# Fitting a helical minibinder to a split barrel protein

The starting design is a 75-residue minibinder with three helices and a short tail. It lies against a Bacteroidota general stress protein with an FMN-binding split barrel domain.

Target sequence: MSHIENLSNQEAIDKLKHLAEGADICLFTTALTILPLSTRPMSVSQVDEAGNLWFLSNKSSDKNLHIQADKRVQLFFSNKSKSEFLSVYGDASLFDNNRQKAEELWSPIAKAWFPGGLDDPELSVICVAPTEAYYWDTKHNKAITFFNVLAKAVKGENADDEGVQGKINVQIAEGFEP

Starting design: SDAARGMELWQRQIDLGKQHKRVRARIAEGDGEDPAALEARADQLERDIVEANRQLREVIDRSGDSLKDFFDPNQ

Modelled complex:
């Protein structure tokens, strides 16, 4: 198990952050066992140092209801101008009353969507902890698989996810090498 | 089409947000010869974001049900 822990974690996080933030918009898919899949575009607000992907959302939205019933989500990022693509499978958690994190993610775009500000009753914070991801870029057809990704919980008023700290495992799954 | 226009407006909102973040970083670092001009630029970017958001909501509203859940983060 040690083969994936220290070196691969930081390089995987850096790559994930580059690809996700470079694409900006993902297709965020919920309710993965129900067809047709429930998908909508969402902007990733942050990829943190532990590799978690953070989003602002609406408490009443279908995606939030789906996450409450089934935490598994699938994200697809596309940066057509750079020919870069990223697929992320992970577990979503809701941090609806975490004011510190909401403030960290806050932006003029958030202000436009949430007129009540940080106290808007519909404001929701979603954390996606990746478990598997792979990417494609202009130089290679590469797949990187994350096997043991754990989200670091953010402590807050009603954050009920006790922190799980872990490692991101990155492997080239198909024999394509950098 | 309304879908293409909606995606353009959503992408525009994101691009403006990136520009705003860069301007705010320059202000915080004291990087720039004219702090008042940087603040004015940040203010203009915020207004542009609000306008792009308004236009996106108009496209969502007129597009019917098929685009509402697609673009509105409140869905």
């Amino acid at each position: 198990m040690s083969h994936i822990e220290n070196l691969s974690n930081q390089e995987a996080i850096d790559k994930l952050k580059h690809l996700a933030e470079g694409a900006d918009i993902c297709l965020f898919t919920t309710a993965l066992t129900i067809l047709p899949l429930s998908t909508r575009p969402m902007s990733v607000s942050q990829v943190d140092e532990a590799g978690n992907l953070w989003f602002l959302s609406n408490k009443s939205s279908d995606k939030n209801l789906h996450i409450q019933a089934d935490k598994r989500v699938q994200l697809f990022f596309s940066n057509k101008s750079k020919s870069e693509f990223l697929s992320v499978y992970g577990d979503a958690s809701l941090f609806d009353n975490n004011r510190q994190k909401a403030e960290e993610l806050w932006s003029p775009i958030a202000k436009a969507w949430f007129p009540g500000g940080l106290d808007d009753p519909e404001l929701s914070v979603i954390c996606v902890a990746p478990t598997e991801a792979y990417y494609w870029d202009t130089k290679h057809n590469k797949a990187i698989t994350f096997f043991n990704v754990l989200a670091k919980a953010v402590k807050g008023e009603n954050a009920d996810d006790e922190g799980v700290q872990g490692k991101i495992n990155v492997q080239i799954a198909e024999g394509f090498e950098p | 089409s309304d879908a293409a226009r909606g995606m353009e407006l959503w992408q525009r909102q994101i691009d403006l947000g990136k520009q705003h973040k860069r301007v705010r970083a320059r202000i915080a670092e004291g990087d720039g010869e004219d702090p008042a001009a940087l603040e004015a630029r940040a203010d203009q970017l915020e207004r542009d974001i609000v306008e792009a958001n308004r236009q996106l909501r108009e496209v969502i509203d007129r597009s019917g049900d098929s685009l509402k859940d697609f673009f509105d983060p409140n869905q």

The binder's first helix sets Trp10 on a patch formed by target Ile25, Pro41, Met42 and Ser43, while its Lys18 pairs with target Asp24. The second helix runs along a target helix bearing Pro108, Ile109, Ala112 and Trp113. The third helix places Phe70 on target Pro41, and the tail reaches target Asn58, Asp62 and Lys63.

All structures here are computer models, and the effects on binding are estimates that no experiment has tested. Each trial alters the incumbent, meaning the best design so far, and is compared with it.

## Around target Trp113 and Pro41

What does R57I do in the second helix? It is expected to make a weaker binder, so the starting design stays. Binder Arg57 lies against target Trp113 and hydrogen bonds to the backbone of target Ala112. Isoleucine is shorter and has no side-chain donor, so it probably cannot do both jobs, though the variant's position is too uncertain to confirm this.

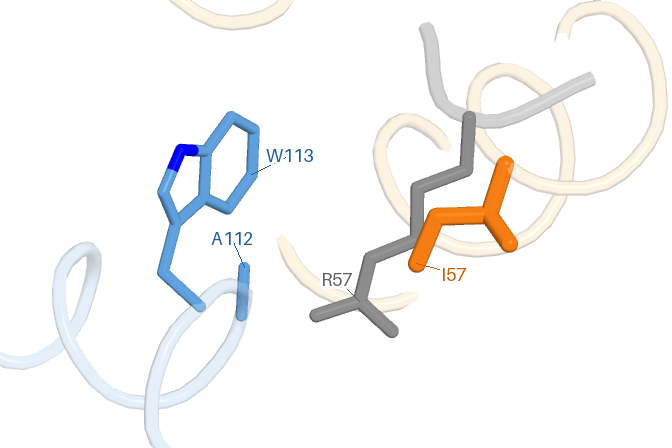
R57I beside target Ala112 and Trp113, with the old side chain in gray, the new one in orange and target residues in blue. Dashes in these pictures mark polar contacts in a single prediction; the discussion ignores those that don't recur across predictions.

How does W10F+Q13E fare in the first helix? The pair is expected to give a stronger binder and becomes the incumbent. Binder Phe10 keeps tryptophan's contacts with target Ile25, Pro41 and Met42 but loses Ser43. Where binder Gln13 rested on target Ile109, Glu13 hydrogen bonds to target Trp113, whose ring NH is a natural partner for a carboxylate. Binder Asn53 meanwhile loses touch with that ring. This trial alone cannot divide the credit.

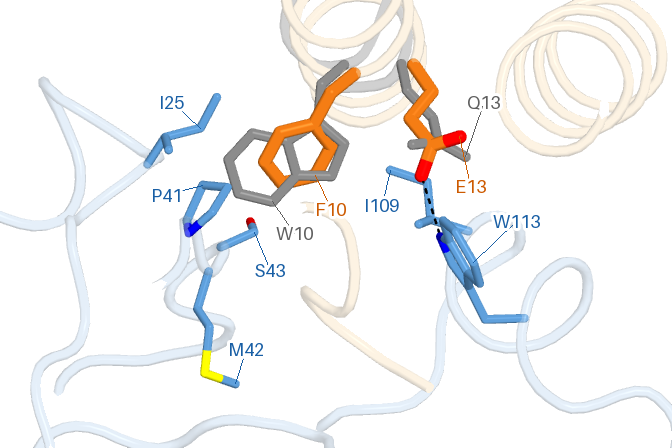
W10F+Q13E with target Ile25, Pro41, Met42, Ser43, Ile109 and Trp113.

What about D72W, in the tail? Predicted binding is about the same, and the substitution is not kept. Binder Asp72 forms a salt bridge with target Lys63. Tryptophan instead nestles against the target's Met42, Leu56, Trp113 and Phe114 and hydrogen bonds to the backbone of that leucine. The new packing may simply offset the lost charge pair.

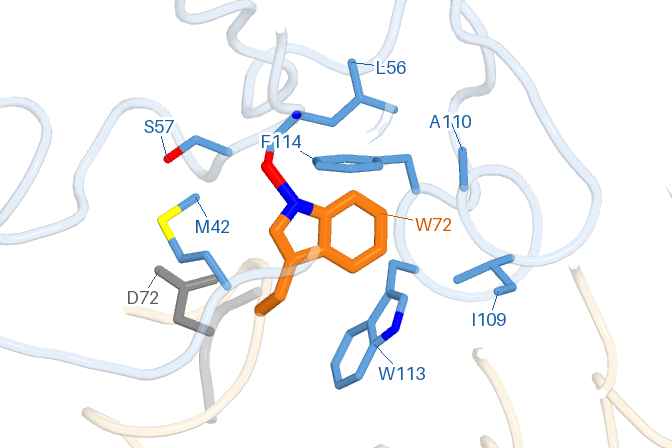
D72W among target Met42, Leu56, Ser57, Ile109, Ala110, Trp113 and Phe114.

Does F10W, which restores the original ring, change anything? This variant is expected to bind about as well as the incumbent, so Phe10 stays. Both rings cover target Ile25, Pro41 and Met42, and with tryptophan present, binder Glu13 also touches target Ile109. Since the rings look interchangeable, the earlier gain probably comes from Q13E.

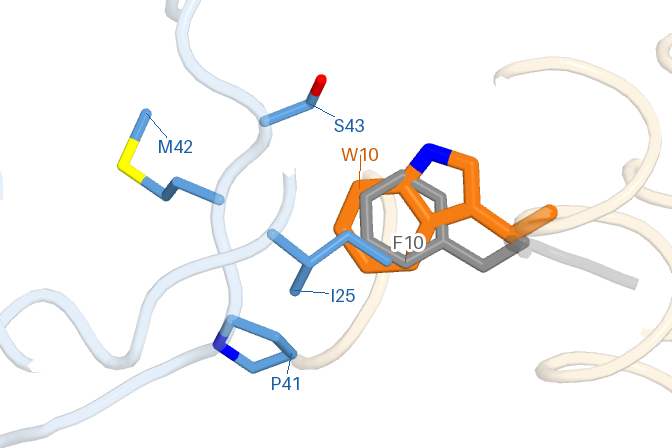
F10W over target Ile25, Pro41, Met42 and Ser43.

Next door, what is the effect of Q11P? A weaker binder is expected, and the substitution is dropped. Binder Gln11 only grazes target Ile25, so there is little direct contact to lose, and the variant has no reliable placement. Proline lacks the backbone NH that a helix needs and may distort the turn carrying binder Phe10.

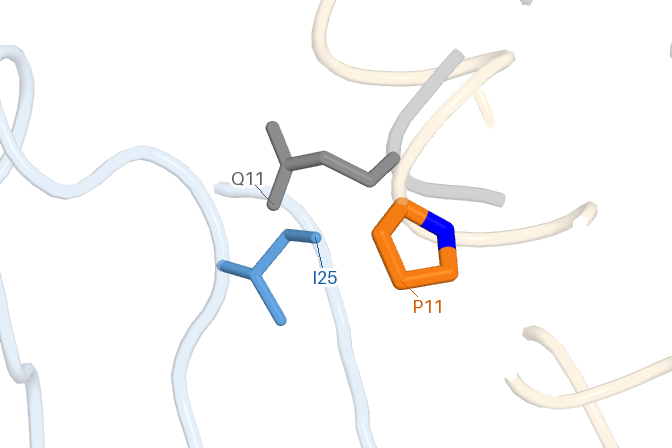
Q11P near target Ile25.

What happens with F10L+F70L? The result is expected to be a much weaker binder, and both phenylalanines remain. In the incumbent, both rings touch target Pro41, with Phe10 also covering target Ile25 and Met42. Flat aromatic faces stack well on proline, and leucine offers less surface. That could explain why the model finds no dependable fit, but neither substitution can be blamed individually.

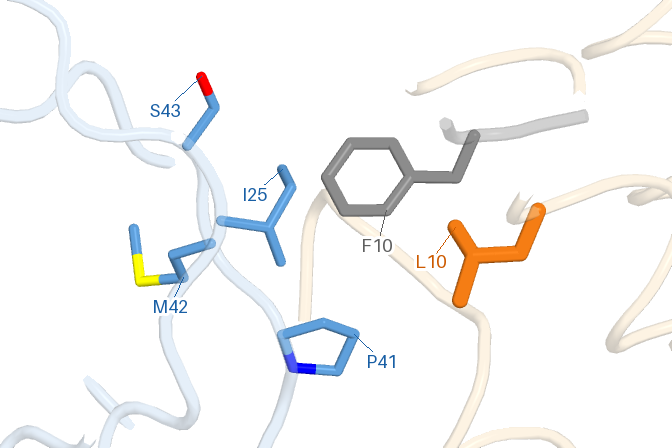
F10L, one of the two substitutions, with target Ile25, Pro41, Met42 and Ser43.

## Target Ala112 and the loop at Asp62

Where does N53Y leave the second helix? The design is expected to be a far weaker binder and is set aside. Binder Asn53 sits against target Ala112, where the two helices meet. A tyrosine ring may be too bulky for that space, although the modeled complex is too uncertain to show a clash.

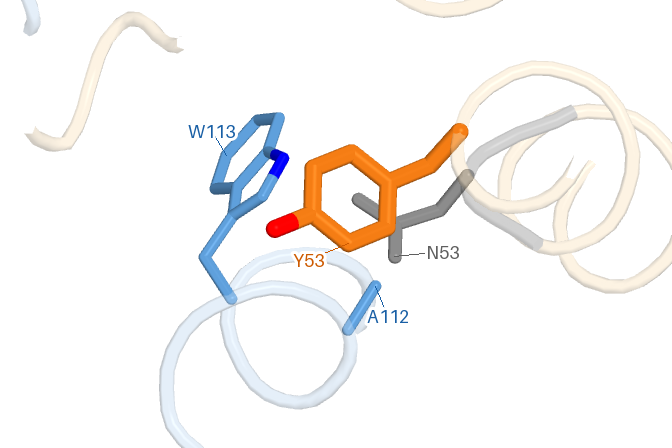
N53Y beside target Ala112 and Trp113.

And N53S+D69H? Here too a much weaker binder is expected, so the incumbent holds. Serine might fall short of target Ala112, while histidine removes binder Asp69 from the vicinity of the similarly charged target Asp62. Relieving that repulsion sounds helpful, yet the pair yields no trustworthy arrangement on the target. Position 53 may need a fairly exact size, but D69H could also be responsible.

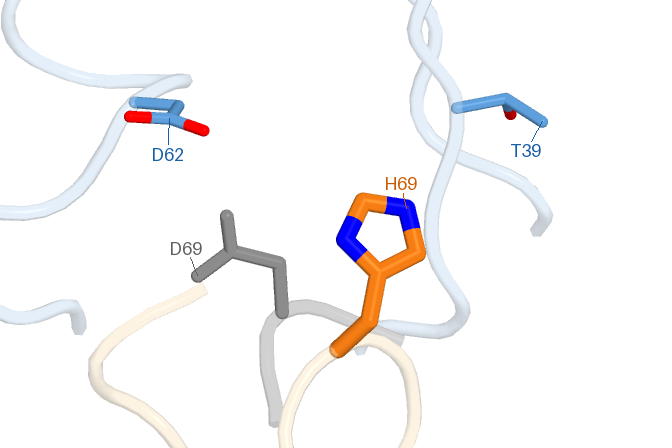
D69H, one of the two substitutions, near target Thr39 and Asp62.

What comes of P73L in the tail? It is expected to produce a much stronger binder, which takes over as incumbent. Proline and leucine both lie against target Trp113, and the new contacts appear elsewhere. Binder Asp72 gains a salt bridge with target Arg40, and binder Met7 and Gln11 settle against target Ile25. Removing proline's backbone constraint plausibly lets the tail, and the binder with it, seat better while keeping a hydrophobic side chain on the tryptophan.

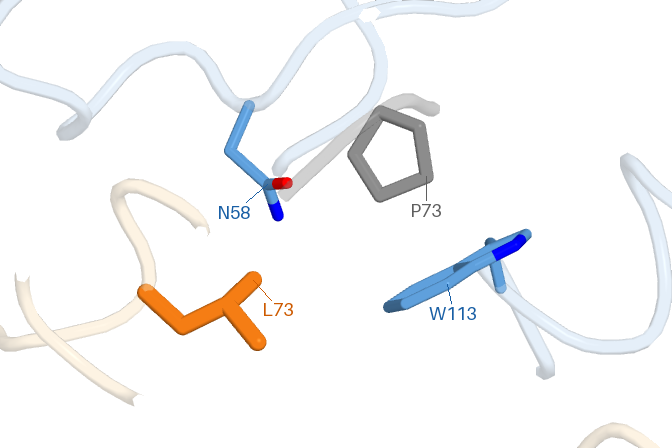
P73L with target Asn58 and Trp113, the old binder laid onto the new pose.

## Target Pro108 and the binder's tail

How does E46L play out in the second helix? This one is expected to be a weaker binder and is not carried forward. Leucine touches target Pro108 just as binder Glu46 does, but binder His20 loses its own contact with that proline. Glutamate may help position the histidine, something a nonpolar side chain would do poorly.

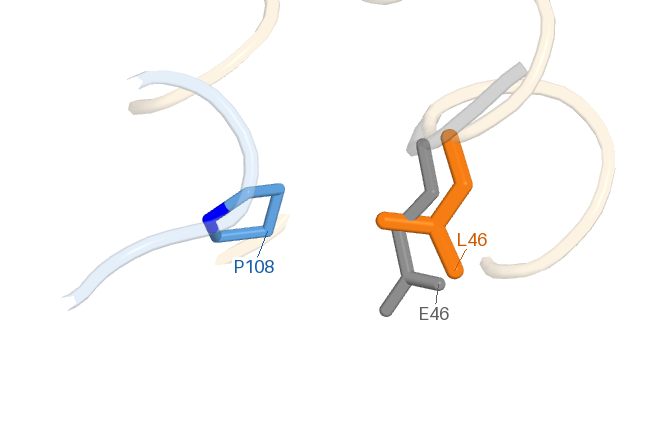
E46L next to target Pro108.

What does K21Q+D72F bring? Much weaker binding is predicted, and neither substitution is kept. Binder Lys21 only brushes target Ser45, and glutamine makes no lasting contact. Binder Asp72 is by now well embedded despite the nearby charge of target Asp62, with salt bridges to target Arg40 and Lys63 and hydrogen bonds to the backbone of Asp62 and Lys63. Phenylalanine keeps a backbone hydrogen bond to target Lys63 but turns toward target Trp113 and Phe114.

A few contacts form elsewhere, while binder Met7 and Gln11 leave target Ile25 and Phe10 leaves target Met42. An aromatic at position 72 was neutral before P73L, so the aspartate may matter more in the reseated tail, though K21Q could contribute.

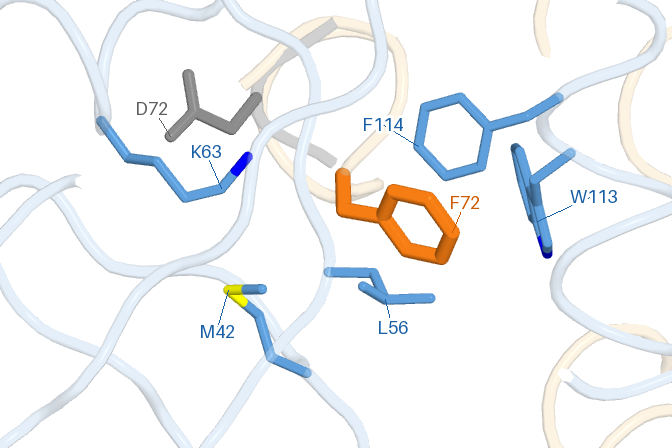
D72F with target Met42, Leu56, Lys63, Trp113 and Phe114, the old binder laid onto the new pose.

## The hydrophobic center and target Asp24

What is the outcome of F10L+L73F? The combination is expected to be a much weaker binder, leaving the incumbent in place. Binder Leu10 reaches target Ile25 and Pro41 but misses Met42, while Phe73 stays on target Trp113. Binder Gln11 gains a hydrogen bond to target Asp24, and binder Asp72 moves away from target Asp62. These modest shifts do not fully explain so large a drop. Both variants containing F10L do badly, which suggests the ring matters without isolating it.

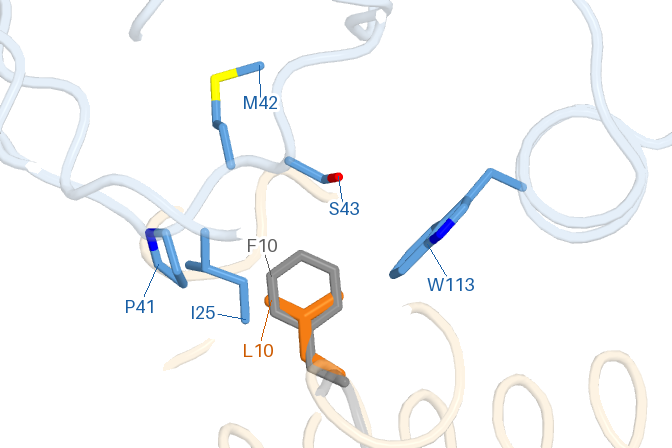
F10L, one of the two substitutions, with target Ile25, Pro41, Met42, Ser43 and Trp113.

What about L56A in the second helix? A far weaker binder is expected, so the leucine stays. Binder Leu56 presses on target Trp113, and the alanine variant cannot be placed with confidence. A lone methyl group probably leaves a gap beside the ring, and it may also loosen the binder's own helical packing.

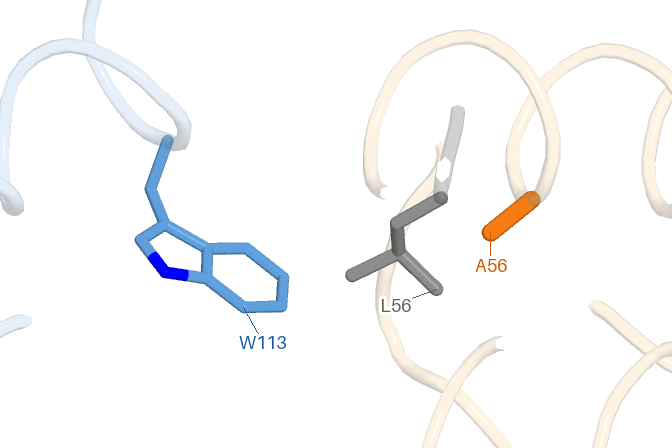
L56A beside target Trp113.

How does the first helix respond to F10D+K18M? This design is expected to be a much weaker binder and is discarded. Aspartate brings a charge to the position facing the target's nonpolar Ile25, Pro41 and Met42, and methionine cannot reproduce binder Lys18's salt bridge with target Asp24. Either could be costly, and no convincing complex emerges to tell them apart.

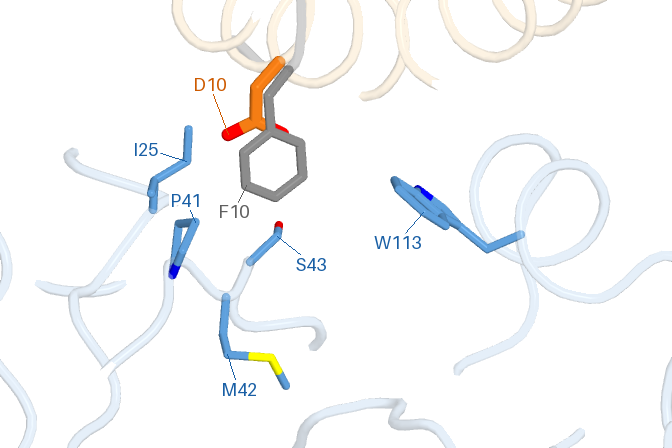
F10D with target Ile25, Pro41, Met42, Ser43 and Trp113, the variant laid onto the earlier design's pose.

What does G6A do, a turn earlier in that helix? It is expected to make a stronger binder and becomes the incumbent. Neither glycine nor alanine holds a steady contact with the target, although binder Gln11 gains a hydrogen bond to target Asp24. Alanine favors helices more than glycine does, so the benefit may come from steadying the helix that carries binder Phe10.

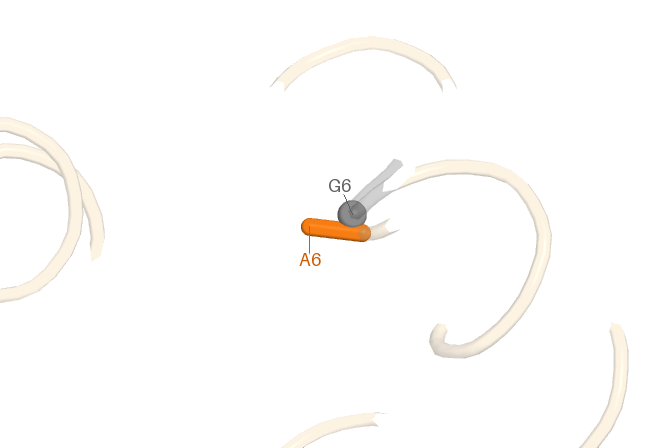
G6A, with no target residue close enough to be drawn.

How does F10N+K18Y compare? It is expected to be a far weaker binder, and the incumbent is retained. Small, polar asparagine replaces the ring covering target Ile25, Pro41, Met42 and Ser43, while tyrosine removes the positive charge facing target Asp24. The variant's placement is unreliable. As with F10D+K18M, the result fits a need for the ring, the salt bridge or both.

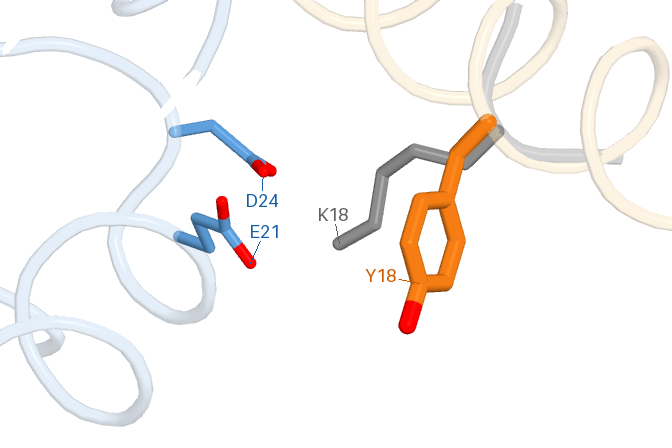
K18Y near target Glu21 and Asp24, the variant laid onto the earlier design's pose.

## What this target wants

The best design carries G6A+W10F+Q13E+P73L. Its interface is modeled with confidence, and it is expected to be a much stronger binder than the starting design.

Final design: SDAARAMELFQREIDLGKQHKRVRARIAEGDGEDPAALEARADQLERDIVEANRQLREVIDRSGDSLKDFFDLNQ

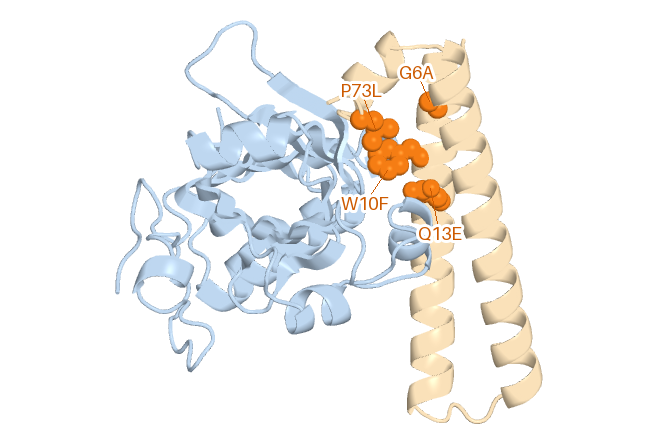
The final complex, with the target in pale blue, the binder in pale orange and the side chains that differ from the start as orange spheres.

The predictions favor a binder that covers two hydrophobic features. On the patch around target Pro41, they favor phenylalanine or tryptophan at binder position 10, supported in the final model by Met7, Ile14, Phe70 and Phe71. Around target Trp113, they favor leucines at binder positions 56 and 73, a glutamate at 13 to hydrogen bond with the ring, and the long, polar arginine at 57.

At the edges, the preferred designs keep binder Asn53 against target Ala112 and binder Glu46 and His20 at target Pro108. They also pair binder Lys18 with target Asp24 and binder Asp72 with target Arg40 and Lys63, though the evidence for keeping these charges comes from double substitutions.

Alanine is favored over glycine at binder position 6. The predictions argue against proline at 11 or 73, a bulky ring at 53, trimming the leucine at 56, and probably any nonaromatic residue at 10. Extra hydrophobic character is not enough by itself, since it brings no predicted gain at binder positions 46, 57 or 72.